Designing a minibinder against a Microbulbifer UPF0033 domain-containing protein

Target sequence: MTNSSGPATADIPAAGLRADVTVDARRLPCPQPLLLMRRALRQQAAGTVVEVLATDSGSWRDFHSFAQLSGTQLLRAEQRQDHYCYWLRASE

Starting binder sequence: NNMSEAEVDRLFQRILDWLEELGAEEAERRIRRLKRKARDDPNAMELLDAGLMIVEAAYAQAQ

Modelled complex:
Amino acid sequence: MTNSSGPATADIPAAGLRADVTVDARRLPCPQPLLLMRRALRQQAAGTVVEVLATDSGSWRDFHSFAQLSGTQLLRAEQRQDHYCYWLRASE
Amino acid sequence: NNMSEAEVDRLFQRILDWLEELGAEEAERRIRRLKRKARDDPNAMELLDAGLMIVEAAYAQAQ
Repeated sequence: MTNSSGPATADIPAAGLRADVTVDARRLPCPQPLLLMRRALRQQAAGTVVEVLATDSGSWRDFHSFAQLSGTQLLRAEQRQDHYCYWLRASE
Repeated sequence: NNMSEAEVDRLFQRILDWLEELGAEEAERRIRRLKRKARDDPNAMELLDAGLMIVEAAYAQAQ
């Protein structure tokens, strides 16, 4: 007995985008979701993935502008049924 | 004449600092002052316009 085959679950990243930190900015008006996200990113080591939830539709432009102007990687932006979700990777 | 990516990032972060620390009215004044000085630099103008749009959203909340 003794064949070890224990690593199987470690190689399944959930959906490919796994957040290390979640920022809930739902029901906050712009620019608050952006500012909360920025504060969270500044607290993270490089490579950390931050997920942000927002409901104000202005967040879409704010987050894309932030990524473009700061060079921060916006990994995915989704419009869900009742909120927006953004994933950003902290940079140095 | 054209700002580098690093310079754009630094100025953008400064604008967001102004918004958080000094409020939307003072941030807007500083952005508009910079726009007058930078009107011949399209990268600077794009950045300042994006910053102004973000700051002006804060005014909409102040009603």

Every structure and binding effect described here is predicted by computation rather than measured.

1. Problem: What does L19->F do in the binder's first helix? Solution: The predicted effect is strongly negative. L19 rests against target P31 and L35, and with phenylalanine no reliable complex is predicted. The ring may fit this nonpolar patch poorly.

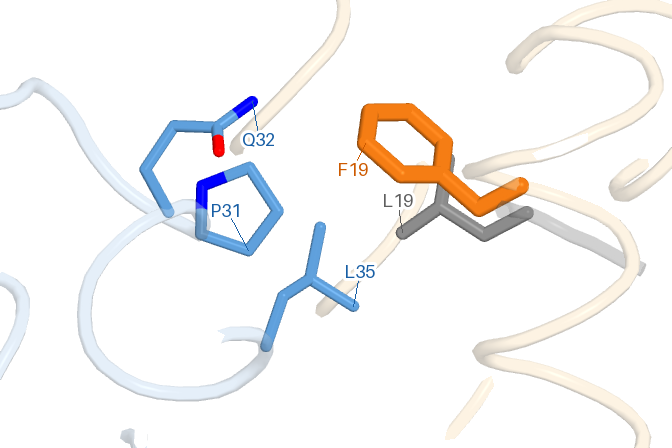
L19->F beside target P31, Q32 and L35, with the old side chain gray, the new one orange and target residues blue. In every panel, a dashed line is a polar contact in that particular model; the text follows the consensus of the predictions, so the two can differ.

2. Problem: How does the starting design respond to L19->E? Solution: It is predicted to bind much more weakly, with no dependable placement. A charge probably suits target P31 and L35 less well than nonpolar leucine does.

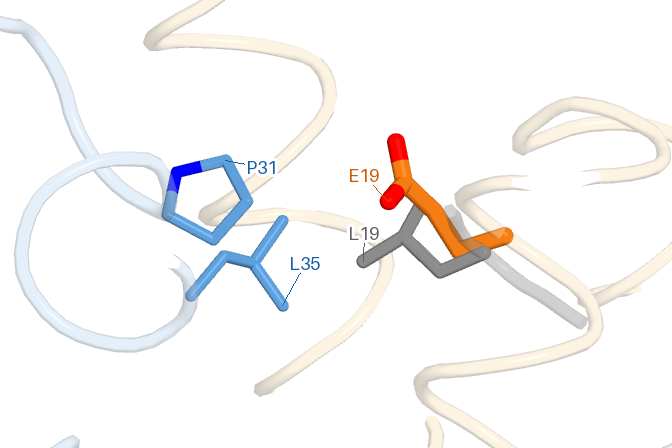
L19->E, overlaid on the earlier pose, near target P31 and L35.

3. Problem: What happens with Q13->N in helix 1 and Q61->A in helix 3? Solution: Predicted binding is far weaker, and the complex becomes uncertain. Binder Q13 hydrogen-bonds to target R38, while binder Q61 touches target P29 and hydrogen-bonds to the backbone of C30. Shorter side chains may fall out of reach, but neither mutation is tested alone.

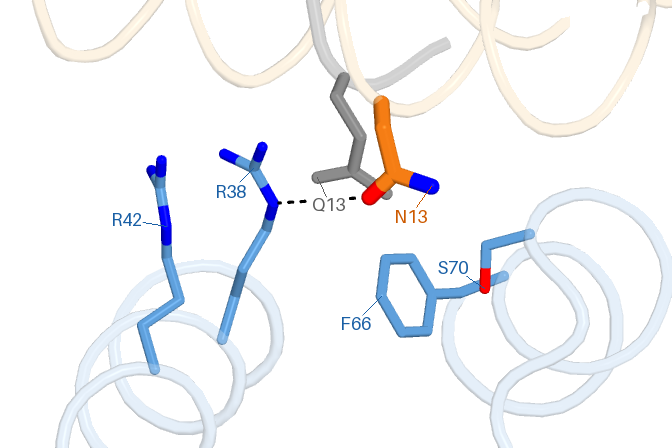
Q13->N with target R38, R42, F66 and S70.

4. Problem: What about D17->Q in helix 1 with A58->L in helix 3? Solution: The pair has a large negative predicted effect and yields no trustworthy structure. Binder D17 forms salt bridges with target R38 and R42, and binder A58 sits against target P31. Lost charge, added bulk or both could be responsible.

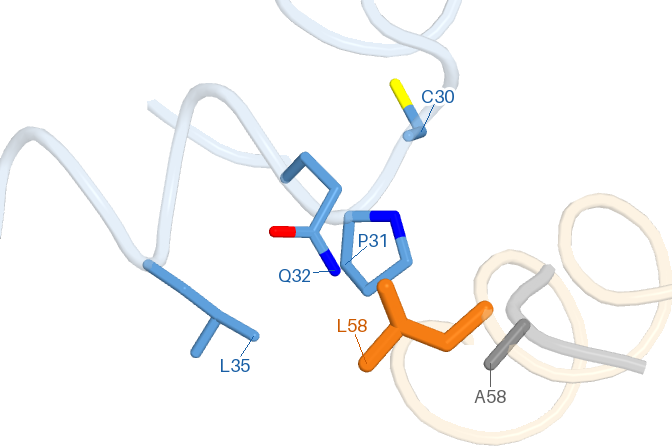
A58->L, overlaid on the earlier pose, near target C30, P31, Q32 and L35.

5. Problem: How do Q13->Y and E20->Y fare in helix 1? Solution: This variant is predicted to bind far more weakly than the start and cannot be placed reliably. Tyrosine cannot reproduce the salt bridges from binder E20 to target R38 and R39, and it may also disturb the hydrogen bonding of binder Q13.

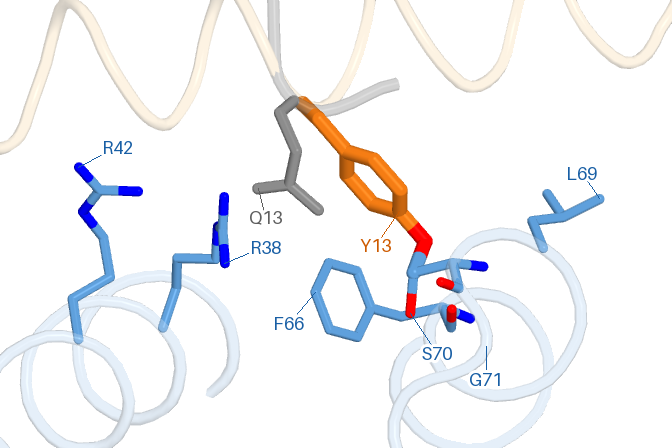
Q13->Y among target R38, R42, F66 and S70.

6. Problem: What follows from D9->Q in helix 1 plus Q61->I? Solution: The predicted effect is strongly negative, leaving the binding arrangement unresolved. Binder D9 lies against target S70, and an isoleucine side chain at binder position 61 cannot hydrogen-bond to target C30. Either change could contribute.

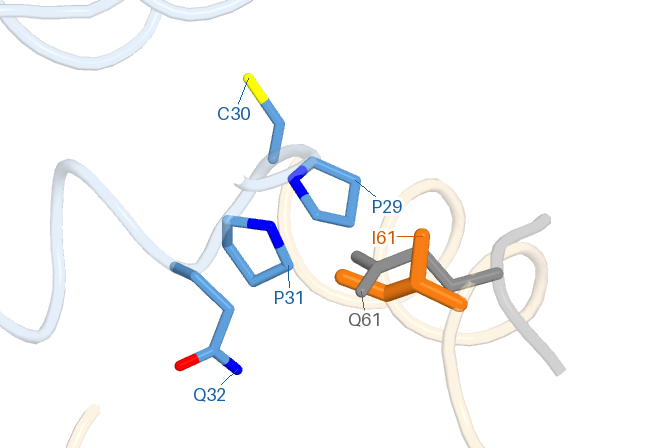
Q61->I, overlaid on the earlier pose, beside target P29 to Q32.

7. Problem: What does A57->L do in helix 3? Solution: Much weaker binding is predicted, without a credible complex. Binder A57 meets C30 in a target loop, where there may be too little room for leucine.

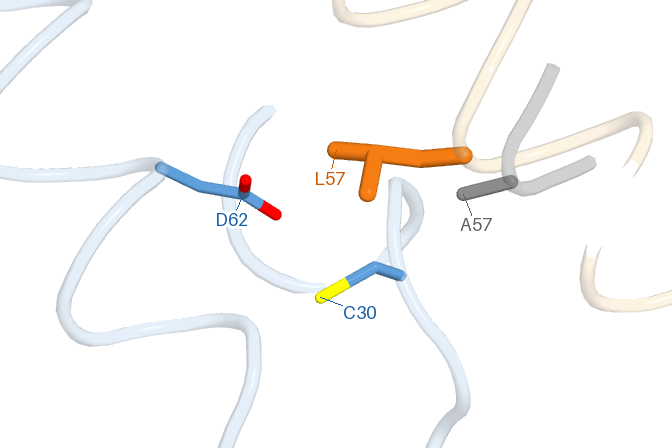
A57->L with target C30 and D62.

8. Problem: How about A58->E with Q61->Y in the same helix? Solution: Their predicted effect is heavily negative, and the binder's position is uncertain. The original residues touch target P31 and P29, respectively. A charge or a large ring may sit badly against these prolines, though the two effects cannot be separated.

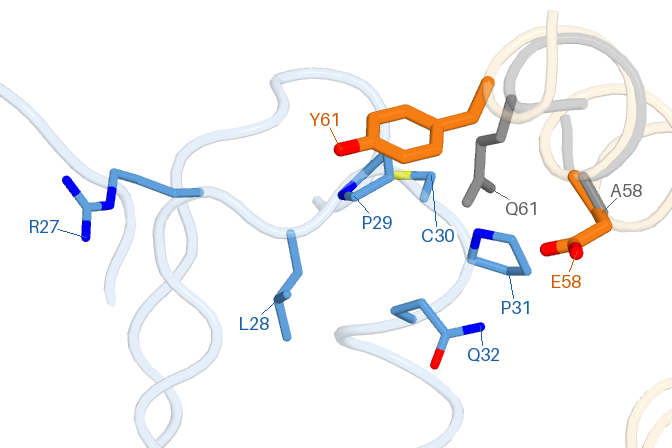
A58->E and Q61->Y, overlaid on the earlier pose, beside target R27 to Q32.

9. Problem: What does L47->A, in helix 3, do to the starting design? Solution: The variant is predicted to bind much more tightly and becomes the best design so far. L47 presses on target L69, whereas alanine only grazes it. Binder E46 now lies against L69 and hydrogen-bonds to target Q68. Removing bulk plausibly lets this neighbor settle against the target helix.

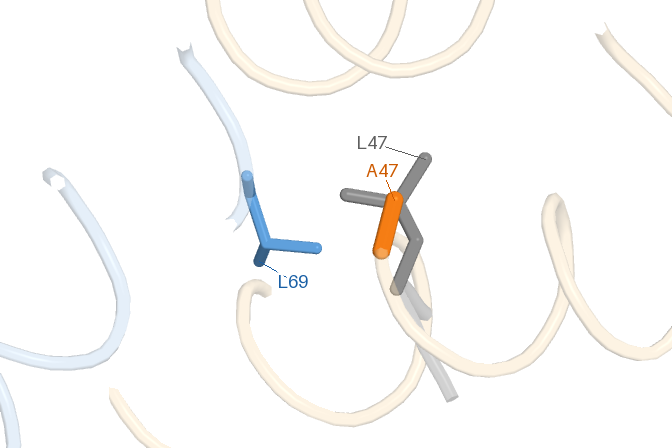
L47->A beside target L69.

10. Problem: With A47 carried forward, what does F12->I do in helix 1? Solution: Predicted binding weakens sharply, and no reliable complex emerges. Binder F12 lies against target F66 and L69, a hydrophobic surface that shorter, branched isoleucine probably covers less well.

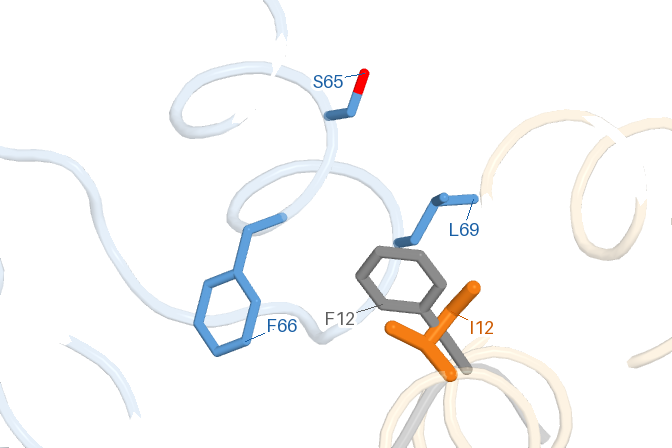
F12->I, overlaid on the earlier pose, near target S65, F66 and L69.

11. Problem: How does D17->A compare with the best design so far? Solution: It is predicted to bind far more weakly, with no settled placement. Alanine cannot form the salt bridges to target R38 and R42, which likely explains the loss.

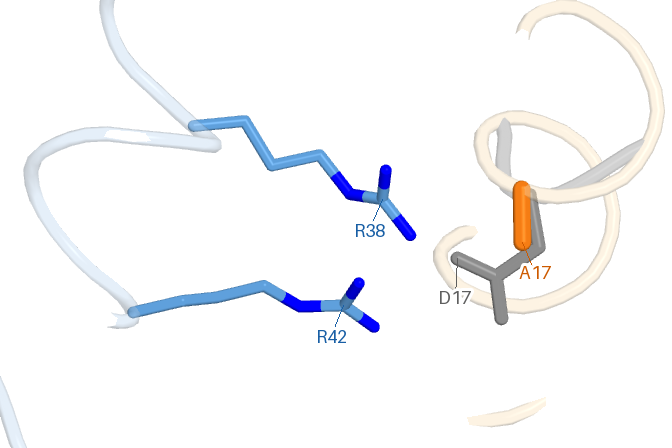
D17->A, overlaid on the earlier pose, with target R38 and R42.

12. Problem: And D17->Q by itself? Solution: The predicted effect is again strongly negative and the structure uncertain. Glutamine can hydrogen-bond but is neutral, suggesting that target R38 and R42 call for a negative charge.

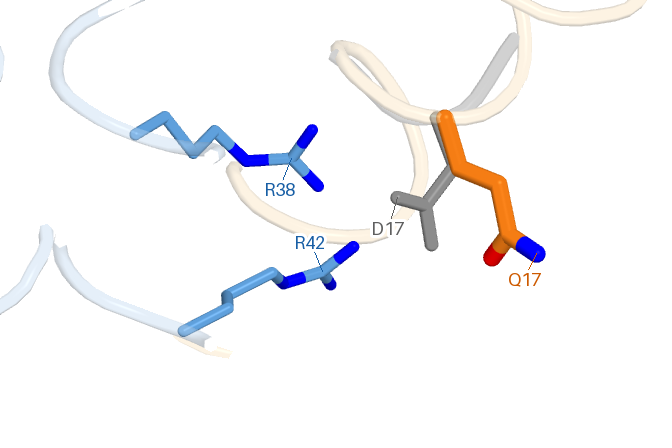
D17->Q, overlaid on the earlier pose, with target R38 and R42.

13. Problem: What comes of pairing D9->S with Q61->A? Solution: Predicted binding is essentially unchanged, and the pair is not kept. S9 retains contact with target S70 and adds a hydrogen bond to its backbone, while A61 still touches target P29. Binder L16 gains a backbone hydrogen bond with target R38, but binder V8 leaves target L69. These changes may offset one another.

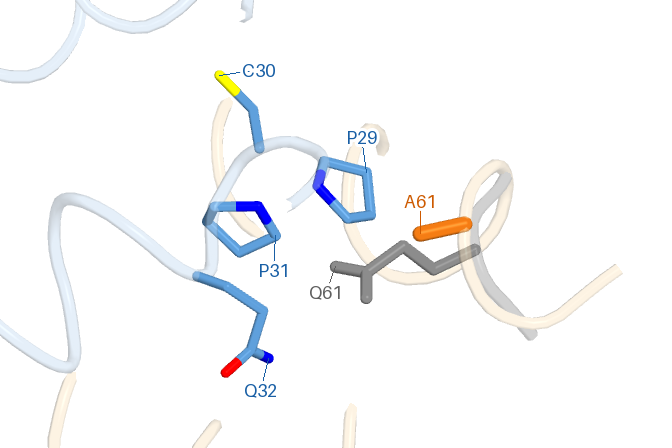
Q61->A beside target P29 to Q32.

14. Problem: What does D9->H do alone? Solution: The predicted effect is positive, so H9 joins A47 in the best design so far. Where aspartate touches only target S70, histidine spans L69, S70 and G71. Binder Q13 also reaches S70 and binder L16 gains a backbone hydrogen bond with target R38, although binder V8 loses target L69. The ring's broader coverage may account for the gain.

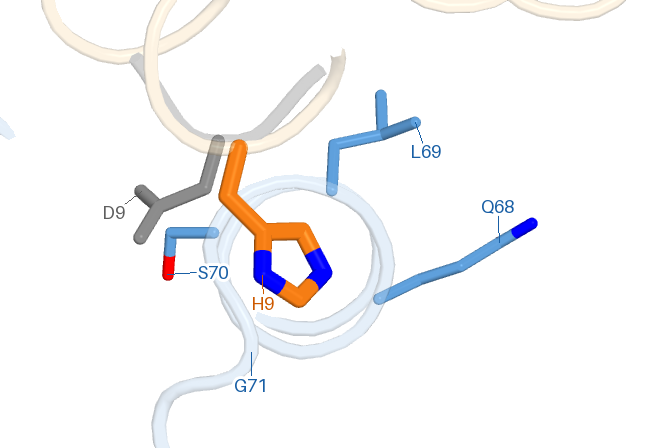
D9->H beside target Q68 to G71.

15. Problem: What happens on adding E28->I in helix 2 together with Q61->A? Solution: The variant is predicted to bind more tightly, and both mutations are kept. Binder position 28 has no consistent target contact before or after, and A61 gives up target P29 and merely brushes C30. Binder E20 gains contact with target L35, while binder L16 loses target L34. These contacts do not clearly explain the result, and neither mutation can take sole credit.

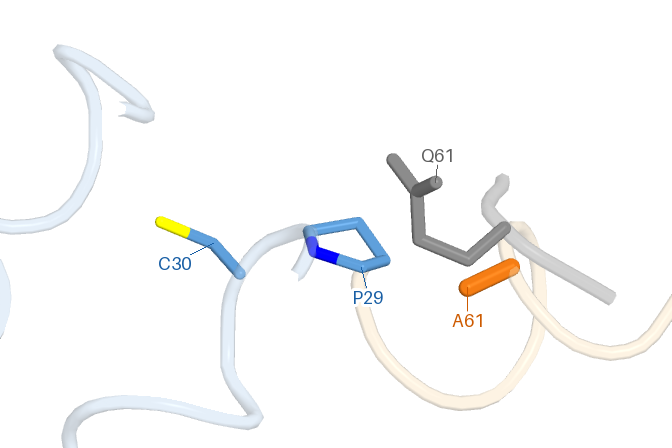
Q61->A with target P29 and C30.

16. Problem: How does F12->L fare in this updated design? Solution: Its predicted effect is negative, so F12 stays. Leucine still meets target F66 and L69 and adds S70, but binder E46 loses its hydrogen bond to target Q68. Together with the isoleucine variant, this suggests that the aromatic ring's shape matters beyond its hydrophobicity.

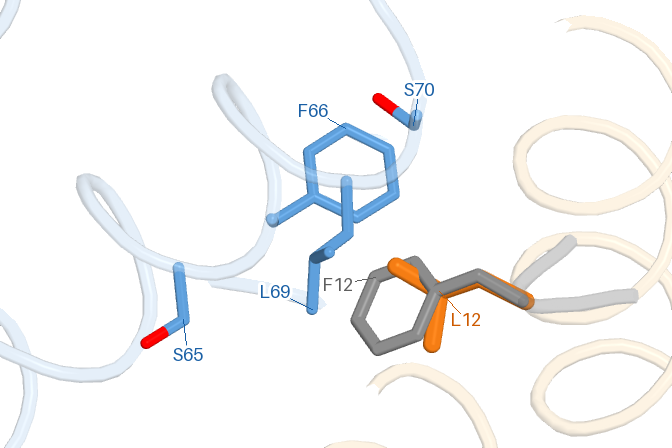
F12->L among target S65, F66, L69 and S70.

17. Problem: What is the effect of D17->L? Solution: The variant is predicted to bind much more weakly and is dropped. Leucine only skims target R38 and R42, the former salt-bridge partners. Binder E20 trades its bridge with target R39 for one with R42 and leaves L35. Binder Q13 loses target F66, while binder F12 gains target S70. The rearrangement apparently cannot replace the missing charge.

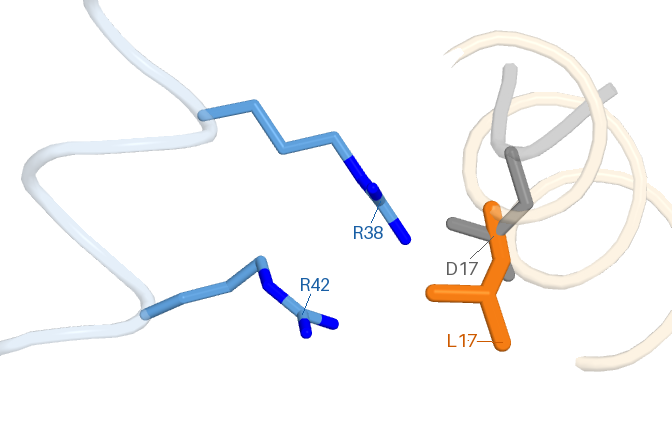
D17->L with target R38 and R42.

The best design overall carries D9->H, E28->I, L47->A and Q61->A. It has a confidently modelled interface and is predicted to bind far more tightly than the start.

Final binder sequence: NNMSEAEVHRLFQRILDWLEELGAEEAIRRIRRLKRKARDDPNAMEALDAGLMIVEAAYAAAQ

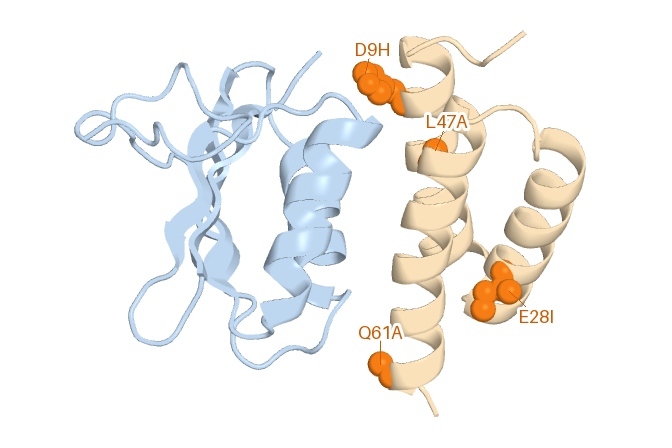
The final complex, with the target pale blue, the binder pale orange and side chains that differ from the start as orange spheres.

What does this target want from a binder? The predictions favor acidic side chains facing its arginines: binder D17 opposite target R38 and R42, and binder E20 opposite R38 and R39. The evidence is firmest for D17, where every neutral replacement tried is costly. Binder Q13 adds hydrogen bonding to target R38, though it and E20 are changed only in paired mutations.

On the nonpolar surfaces, the predictions favor aromatic F12 against target F66 and L69, and leucine at binder position 19 against target L35, rather than a ring or a charge. Histidine at binder position 9 covers target L69 to G71. Binder L16, M53 and I54 supply further packing, but no variant tests them.

In helix 3, the predictions favor a small residue at binder position 47, with neighboring E46 meeting target Q68 and L69. They also favor keeping alanine at binder positions 57 and 58, and accept it at 61. Bulkier or charged replacements facing the target's P29 to P31 loop appear best avoided, although only position 57 shows this through a single mutation.